The target, quinol monooxygenase YgiN from Gallaecimonas pentaromativorans: MHEELAVVATIVAEQGFEAEVLAALKAVELKTQDEDGCLYYHLYRDSADSTRLVMLERWRDQAALDAHIAAAPFQALAQALEGKAQLQVTTLSREP

The starting nanobody (VHH): EVQLVESGGGLVQAGGSLRLSCVASGITLSNRILAWYRQPPGNERDWVATIFESGTKYADSVKGRFTVSRDNAKNTLYLQMNSLEPEDTATYYCWDLNNNIWGQGTLVTVSS

The site combined a largely helical stretch of the target, including D66, I69, F74 and A78, with a strand carrying L87 to V89. The nanobody's CDR2 sat near target D66, its CDR3 reached from the helical surface to the strand, and its framework R45 formed a salt bridge with target E82. Numbering is sequential along each chain and follows no antibody scheme.

All structures and binding effects here were computed, not measured. Each design was made from, and compared with, the best nanobody so far, called the template.

The first design changed T to R at position 50 in CDR2, where threonine only grazed target I69. This was predicted to be harmful. No reliable binding pose emerged, possibly because a long, charged side chain fitted poorly beside that hydrophobic residue.

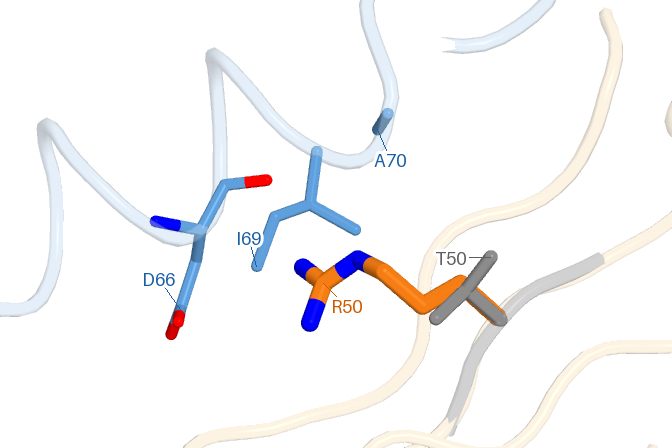
T to R at position 50, overlaid on the template's pose, with the old side chain gray, the new one orange and target D66, I69 and A70 blue. These views use one predicted model apiece and draw its polar contacts as dashes; the description keeps to bonds found in a majority of the models.

Next came N to L at position 100 in CDR3. The asparagine hydrogen-bonded to the backbone of target A85 and rested against target L87. The predicted effect was negative, and the complex could not be modelled confidently. Leucine's side chain cannot hydrogen-bond, which may have been the cost.

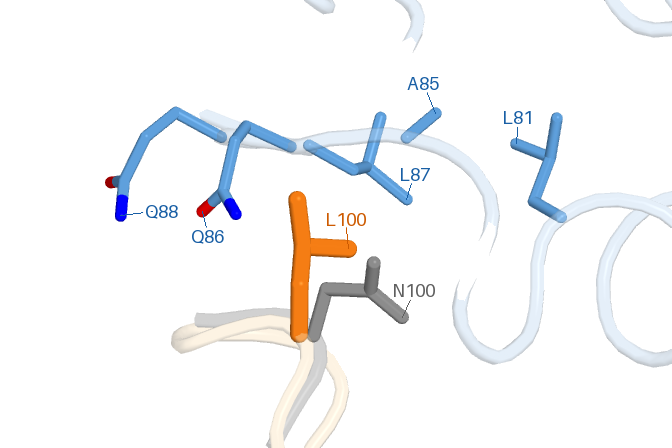
N to L at position 100, overlaid on the template's pose near target L81, A85 and L87.

F to L at position 52 replaced a CDR2 ring lying against target D66 and I69. The mutation was expected to hurt. The pose became uncertain, suggesting that the smaller, branched leucine could not stand in for a flat aromatic face.

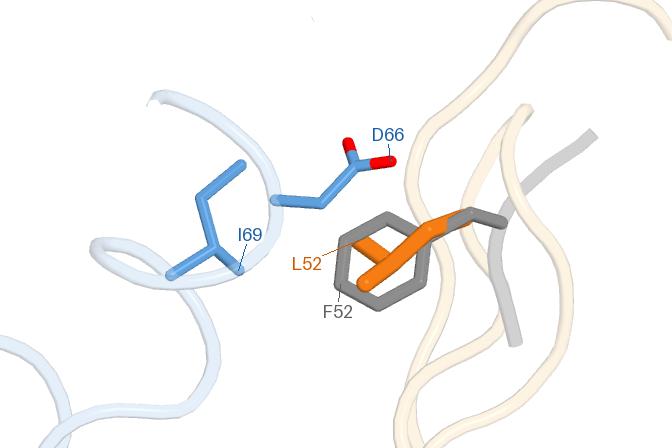
F to L at position 52, beside target D66 and I69.

The next design combined S to R at position 54 with L to Y at position 97. The CDR2 serine hydrogen-bonded to target D66, while the CDR3 leucine touched target I69, F74 and V89. The pair was predicted to be very helpful and became the template.

R54 had no lasting target contact, whereas Y97 kept all of leucine's partners. Binder Y37 now touched target Q75, binder W95 reached target I69, and binder N99 moved its hydrogen bond from target Q88 to the L87 backbone. The larger ring plausibly filled the hydrophobic patch better, though neither mutation was tested alone.

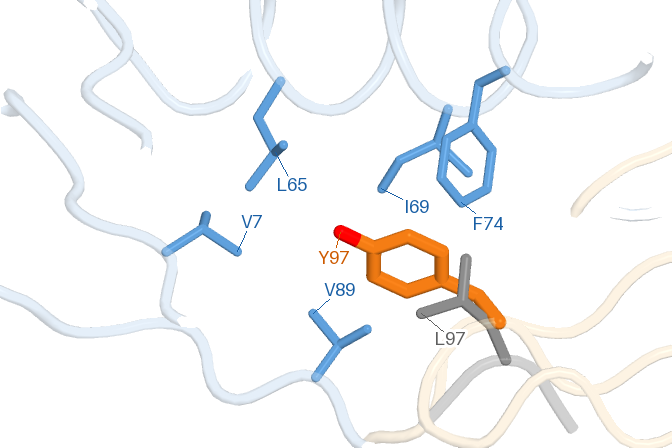
L to Y at position 97, among target V7, L65, I69, F74 and V89.

N to K at position 100 altered a residue that now hydrogen-bonded to the target's A78 backbone and lay against its A78 and L87. The predicted effect was strongly negative. There was no dependable pose to inspect, but lysine's length and charge probably suited this snug spot poorly.

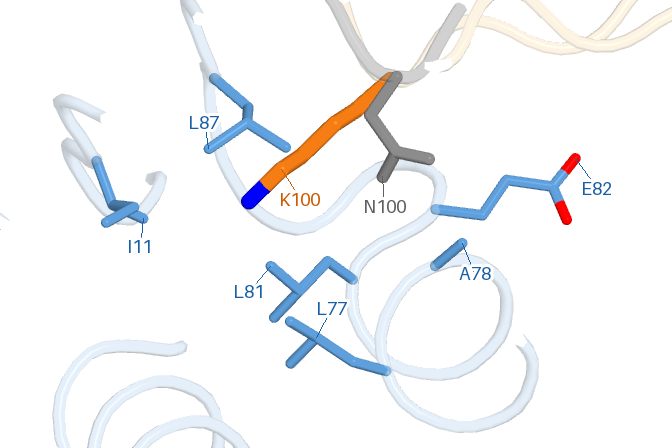
N to K at position 100, overlaid on the template's pose near target A78, L81, E82 and L87.

F to L at position 52 was then paired with N to D at position 99. The phenylalanine covered target D66 and I69, and the asparagine bonded to the target's L87 backbone. This was expected to hurt badly, and the binder's placement became unclear. L52 had already been unfavorable alone, and aspartate, unable to donate a side-chain hydrogen bond, may have added to the loss.

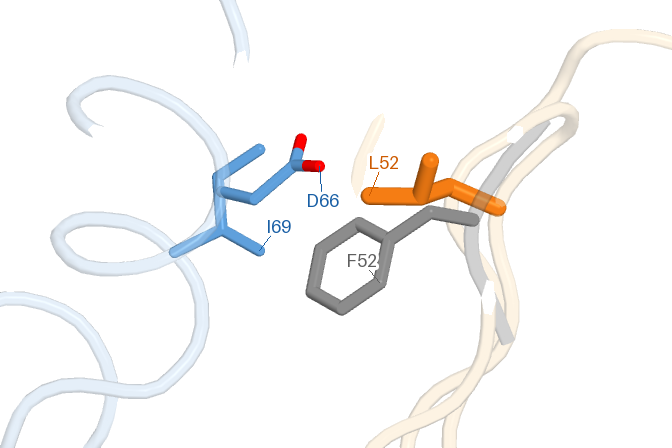
F to L at position 52, overlaid on the template's pose beside target D66 and I69.

Y to F at position 97 removed just the hydroxyl from the ring touching target I69, F74 and V89. It was predicted to be very harmful, leaving no trustworthy pose. The hydroxyl therefore seemed important, although tyrosine's contacts included no hydrogen bond to the target that would explain why.

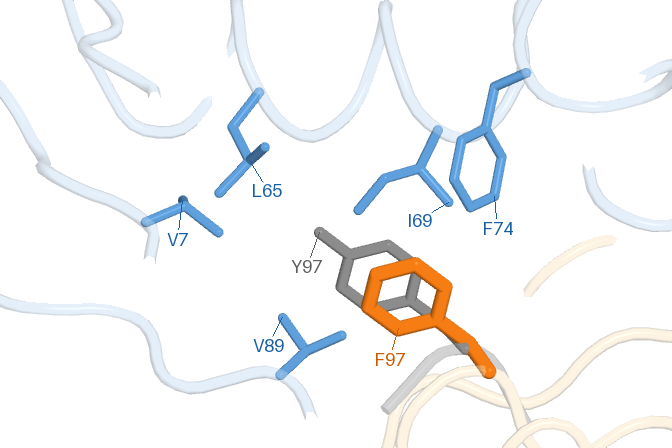
Y to F at position 97, surrounded by target V7, L65, I69, F74 and V89.

Another design carried K to R at position 57 and N to H at position 99. The CDR2 lysine leaned on target D66, and the asparagine bonded to the target's L87 backbone. The predicted effect was positive, so both mutations entered the template. R57 lay against target A67, while H99 only brushed target L87 and Q88. Arginine may have sat better along the helix, but the contacts did not clearly explain the gain or assign it to either mutation.

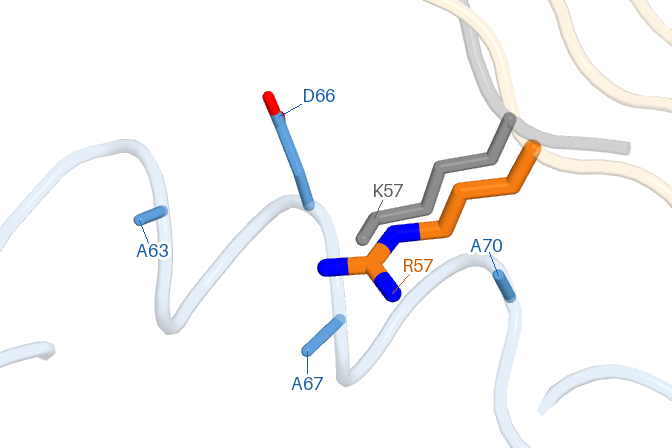
K to R at position 57, alongside target A63, D66, A67 and A70.

N to S at position 100 shortened the residue that bonded to the target's A78 backbone and touched its A78 and L87. This was expected to hurt considerably. Serine kept only the L87 contact. Binder R45 and R57 picked up packing, but binder Y37 left target Q75, binder W95 left target I69, and binder W102 lost its hydrogen bond to target A78. Polarity alone was apparently insufficient, and asparagine's reach may have held the neighboring contacts in place.

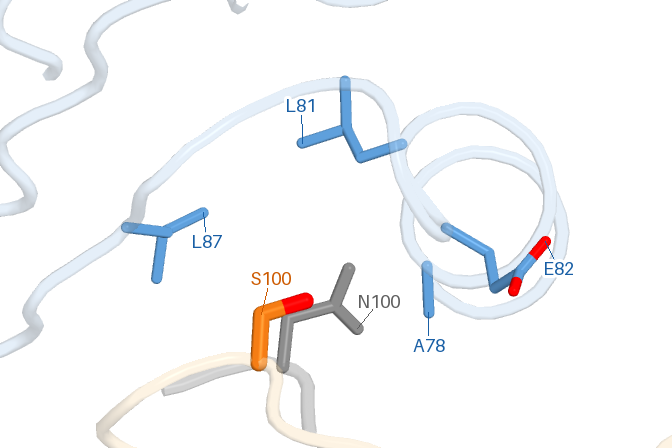
N to S at position 100, near target A78, L81, E82 and L87.

R to K at position 57 came with Y to F at position 97, changing the residues on target A67 and on the target's I69, F74 and V89 patch. The combination was predicted to be very harmful. No convincing pose was found, and the missing hydroxyl, already costly alone, was the likely cause.

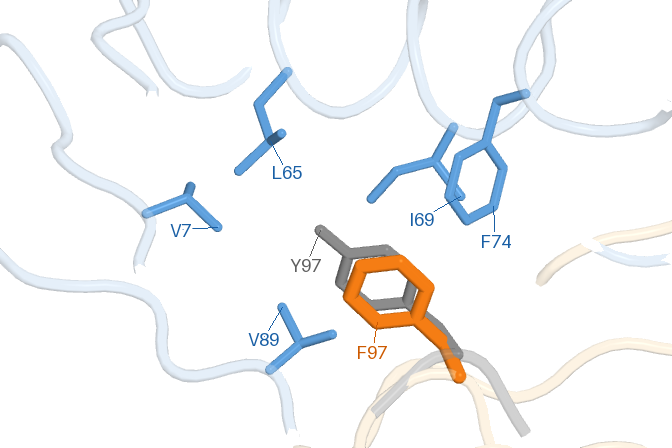
Y to F at position 97, facing target I69, F74 and V89.

L to V at position 29 trimmed a CDR1 residue with no consistent target contact. The mutation was expected to help and joined the template. Valine made no consistent contact either, so the interface offered no explanation. An effect on the loop's own packing was one possibility.

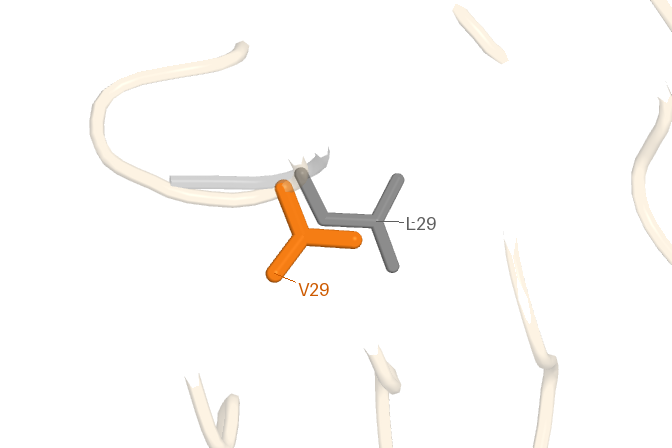
L to V at position 29, with no target residue near enough to draw.

Y to F at position 97 was next combined with N to G at position 100. The tyrosine covered target I69, F74 and V89, and the asparagine held target A78 and L87. The predicted effect was strongly negative. F97 kept the ring's partners, but glycine lost the A78 hydrogen bond and scarcely reached L87. Binder Y37, W95 and W102 shed contacts while R45 and R57 gained some. That resembled the serine design, suggesting that position 100 contributed alongside the missing hydroxyl.

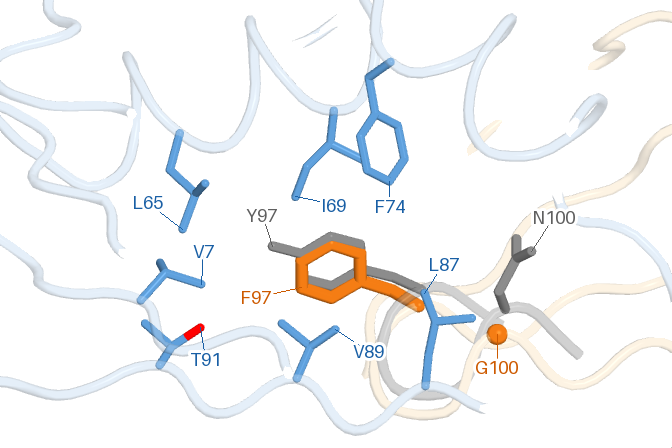
Y to F at position 97 and N to G at position 100, near target I69, F74, L87 and V89.

R to Q at position 57, where arginine touched target A67, accompanied Y to F at position 97 on the hydrophobic patch. This design was expected to hurt greatly. Glutamine merely skimmed target D66, A67 and A70, while F97 still met target I69, F74 and V89. Looser CDR2 packing may have compounded the hydroxyl's loss.

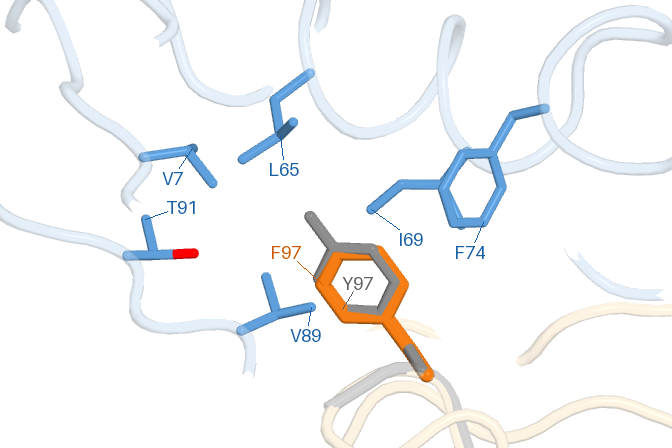
Y to F at position 97, with target I69, F74, V89 and T91.

Y to T at position 97 put a short, hydroxyl-bearing residue in place of the ring on target I69, F74 and V89. It was predicted to be very harmful, and the pose was unresolved. Threonine presumably could neither fill the patch nor put its hydroxyl where tyrosine's had been.

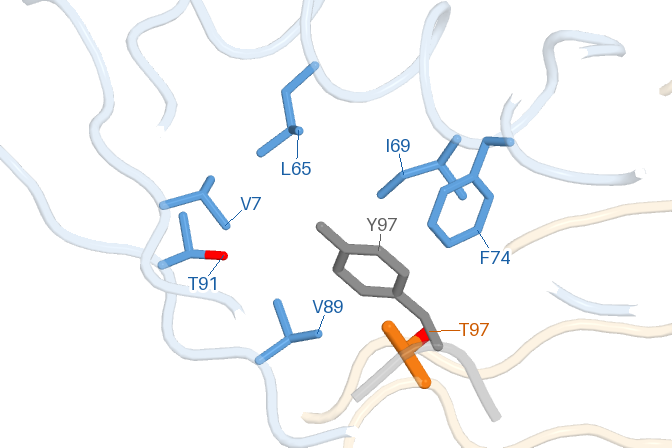
Y to T at position 97, among target V7, L65, I69, F74 and V89.

R to K at position 57 and Y to K at position 97 replaced the residues touching target A67 and the hydrophobic patch. The predicted effect was large and negative, with no reliable pose. Burying K97's charge among nonpolar side chains was the likelier problem, though it was not tested separately.

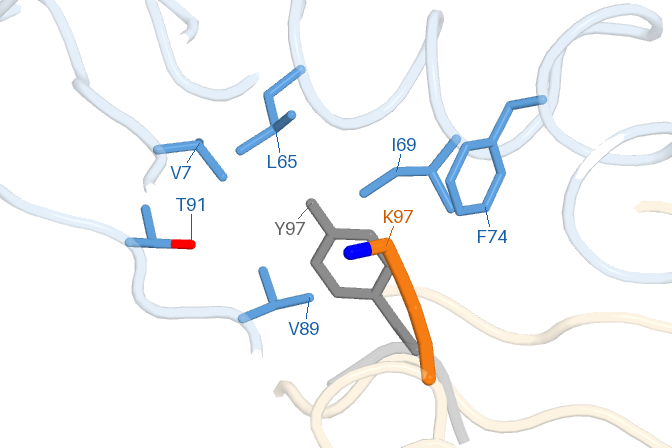
Y to K at position 97, beside target I69, F74, V89 and T91.

R to K at position 57 was also tried with N to R at position 98. The old arginine touched target A67, and the CDR3 asparagine paired backbone to backbone with target V89. This was predicted to be harmless but no improvement, so the template stayed. K57 returned to target D66, and R98 preserved the hydrogen bonding to V89. Position 98 probably tolerated the swap because its main chain did the work.

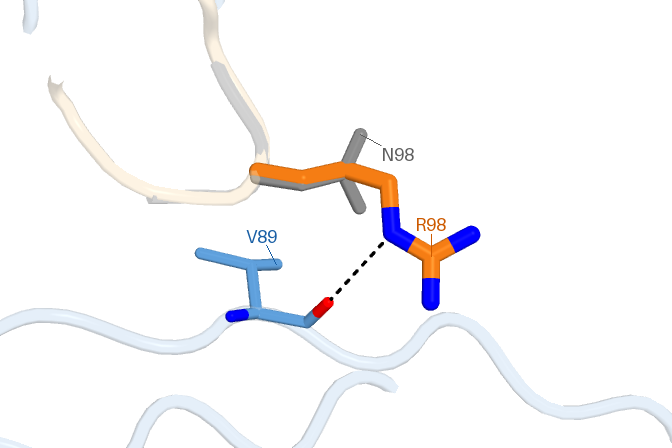
N to R at position 98, next to target V89.

I to V at position 33 was coupled with H to P at position 99. The CDR1 isoleucine pressed on target I69, and the histidine lightly touched target L87 and Q88. The pair was expected to hurt. Valine hardly reached I69, proline stayed peripheral, and binder N98 traded its backbone-to-backbone bond with target V89 for packing. Either the shorter side chain or proline's constraint on the loop could have been responsible.

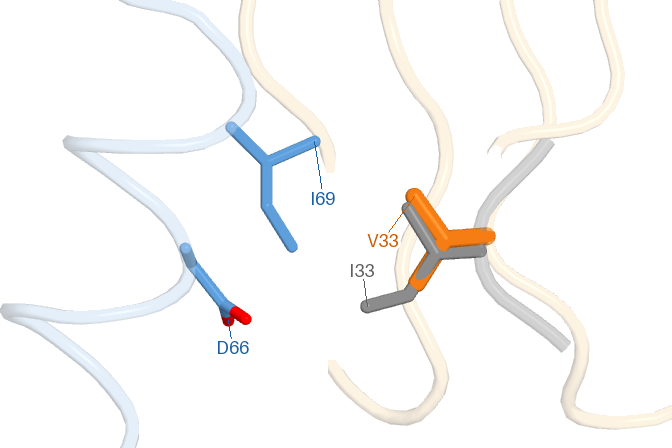
I to V at position 33, near target D66 and I69.

Y to L at position 97 came with N to F at position 100. The tyrosine lay on target I69, F74 and V89, and the asparagine engaged target A78 and L87. This was predicted to be very harmful. L97 lost I69, while F100 spread over target F74, A78, L87 and V89 without the A78 hydrogen bond. Binder E44 and R57 gained contacts, but Y37, W95 and W102 lost some. Extra hydrophobic contact apparently could not replace the fit of tyrosine and asparagine.

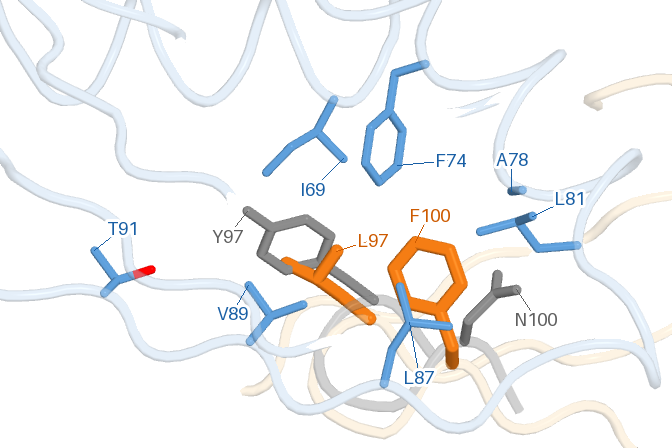
Y to L at position 97 and N to F at position 100, among target I69, F74, A78, L87 and V89.

The best design overall: EVQLVESGGGLVQAGGSLRLSCVASGITVSNRILAWYRQPPGNERDWVATIFERGTRYADSVKGRFTVSRDNAKNTLYLQMNSLEPEDTATYYCWDYNHNIWGQGTLVTVSS

It carried L to V at position 29, S to R at position 54, K to R at position 57, L to Y at position 97 and N to H at position 99. Together these were predicted to be very helpful relative to the start, and the interface was modelled confidently.

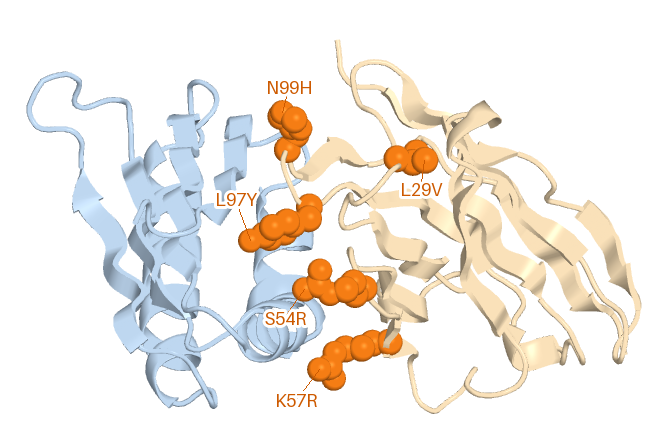
The final complex, with the target pale blue, the binder pale orange and side chains differing from the start as orange spheres.

Against this target, the predictions favored a CDR3 with tyrosine at 97 on the target's I69, F74 and V89, a backbone at 98 free to pair with target V89, and asparagine at 100 bonding to the target's A78 backbone. Around that core, they favored aromatic F52 over target D66 and I69, with binder I33, Y37, W47, W95 and W102 covering the helical surface and R45 pairing with target E82. Binder position 57 appeared to accept arginine or lysine, and valine was preferred at 29. The mutations to avoid were replacing Y97 or N100, even conservatively, leucine at 52, arginine at 50, and valine at 33 together with proline at 99.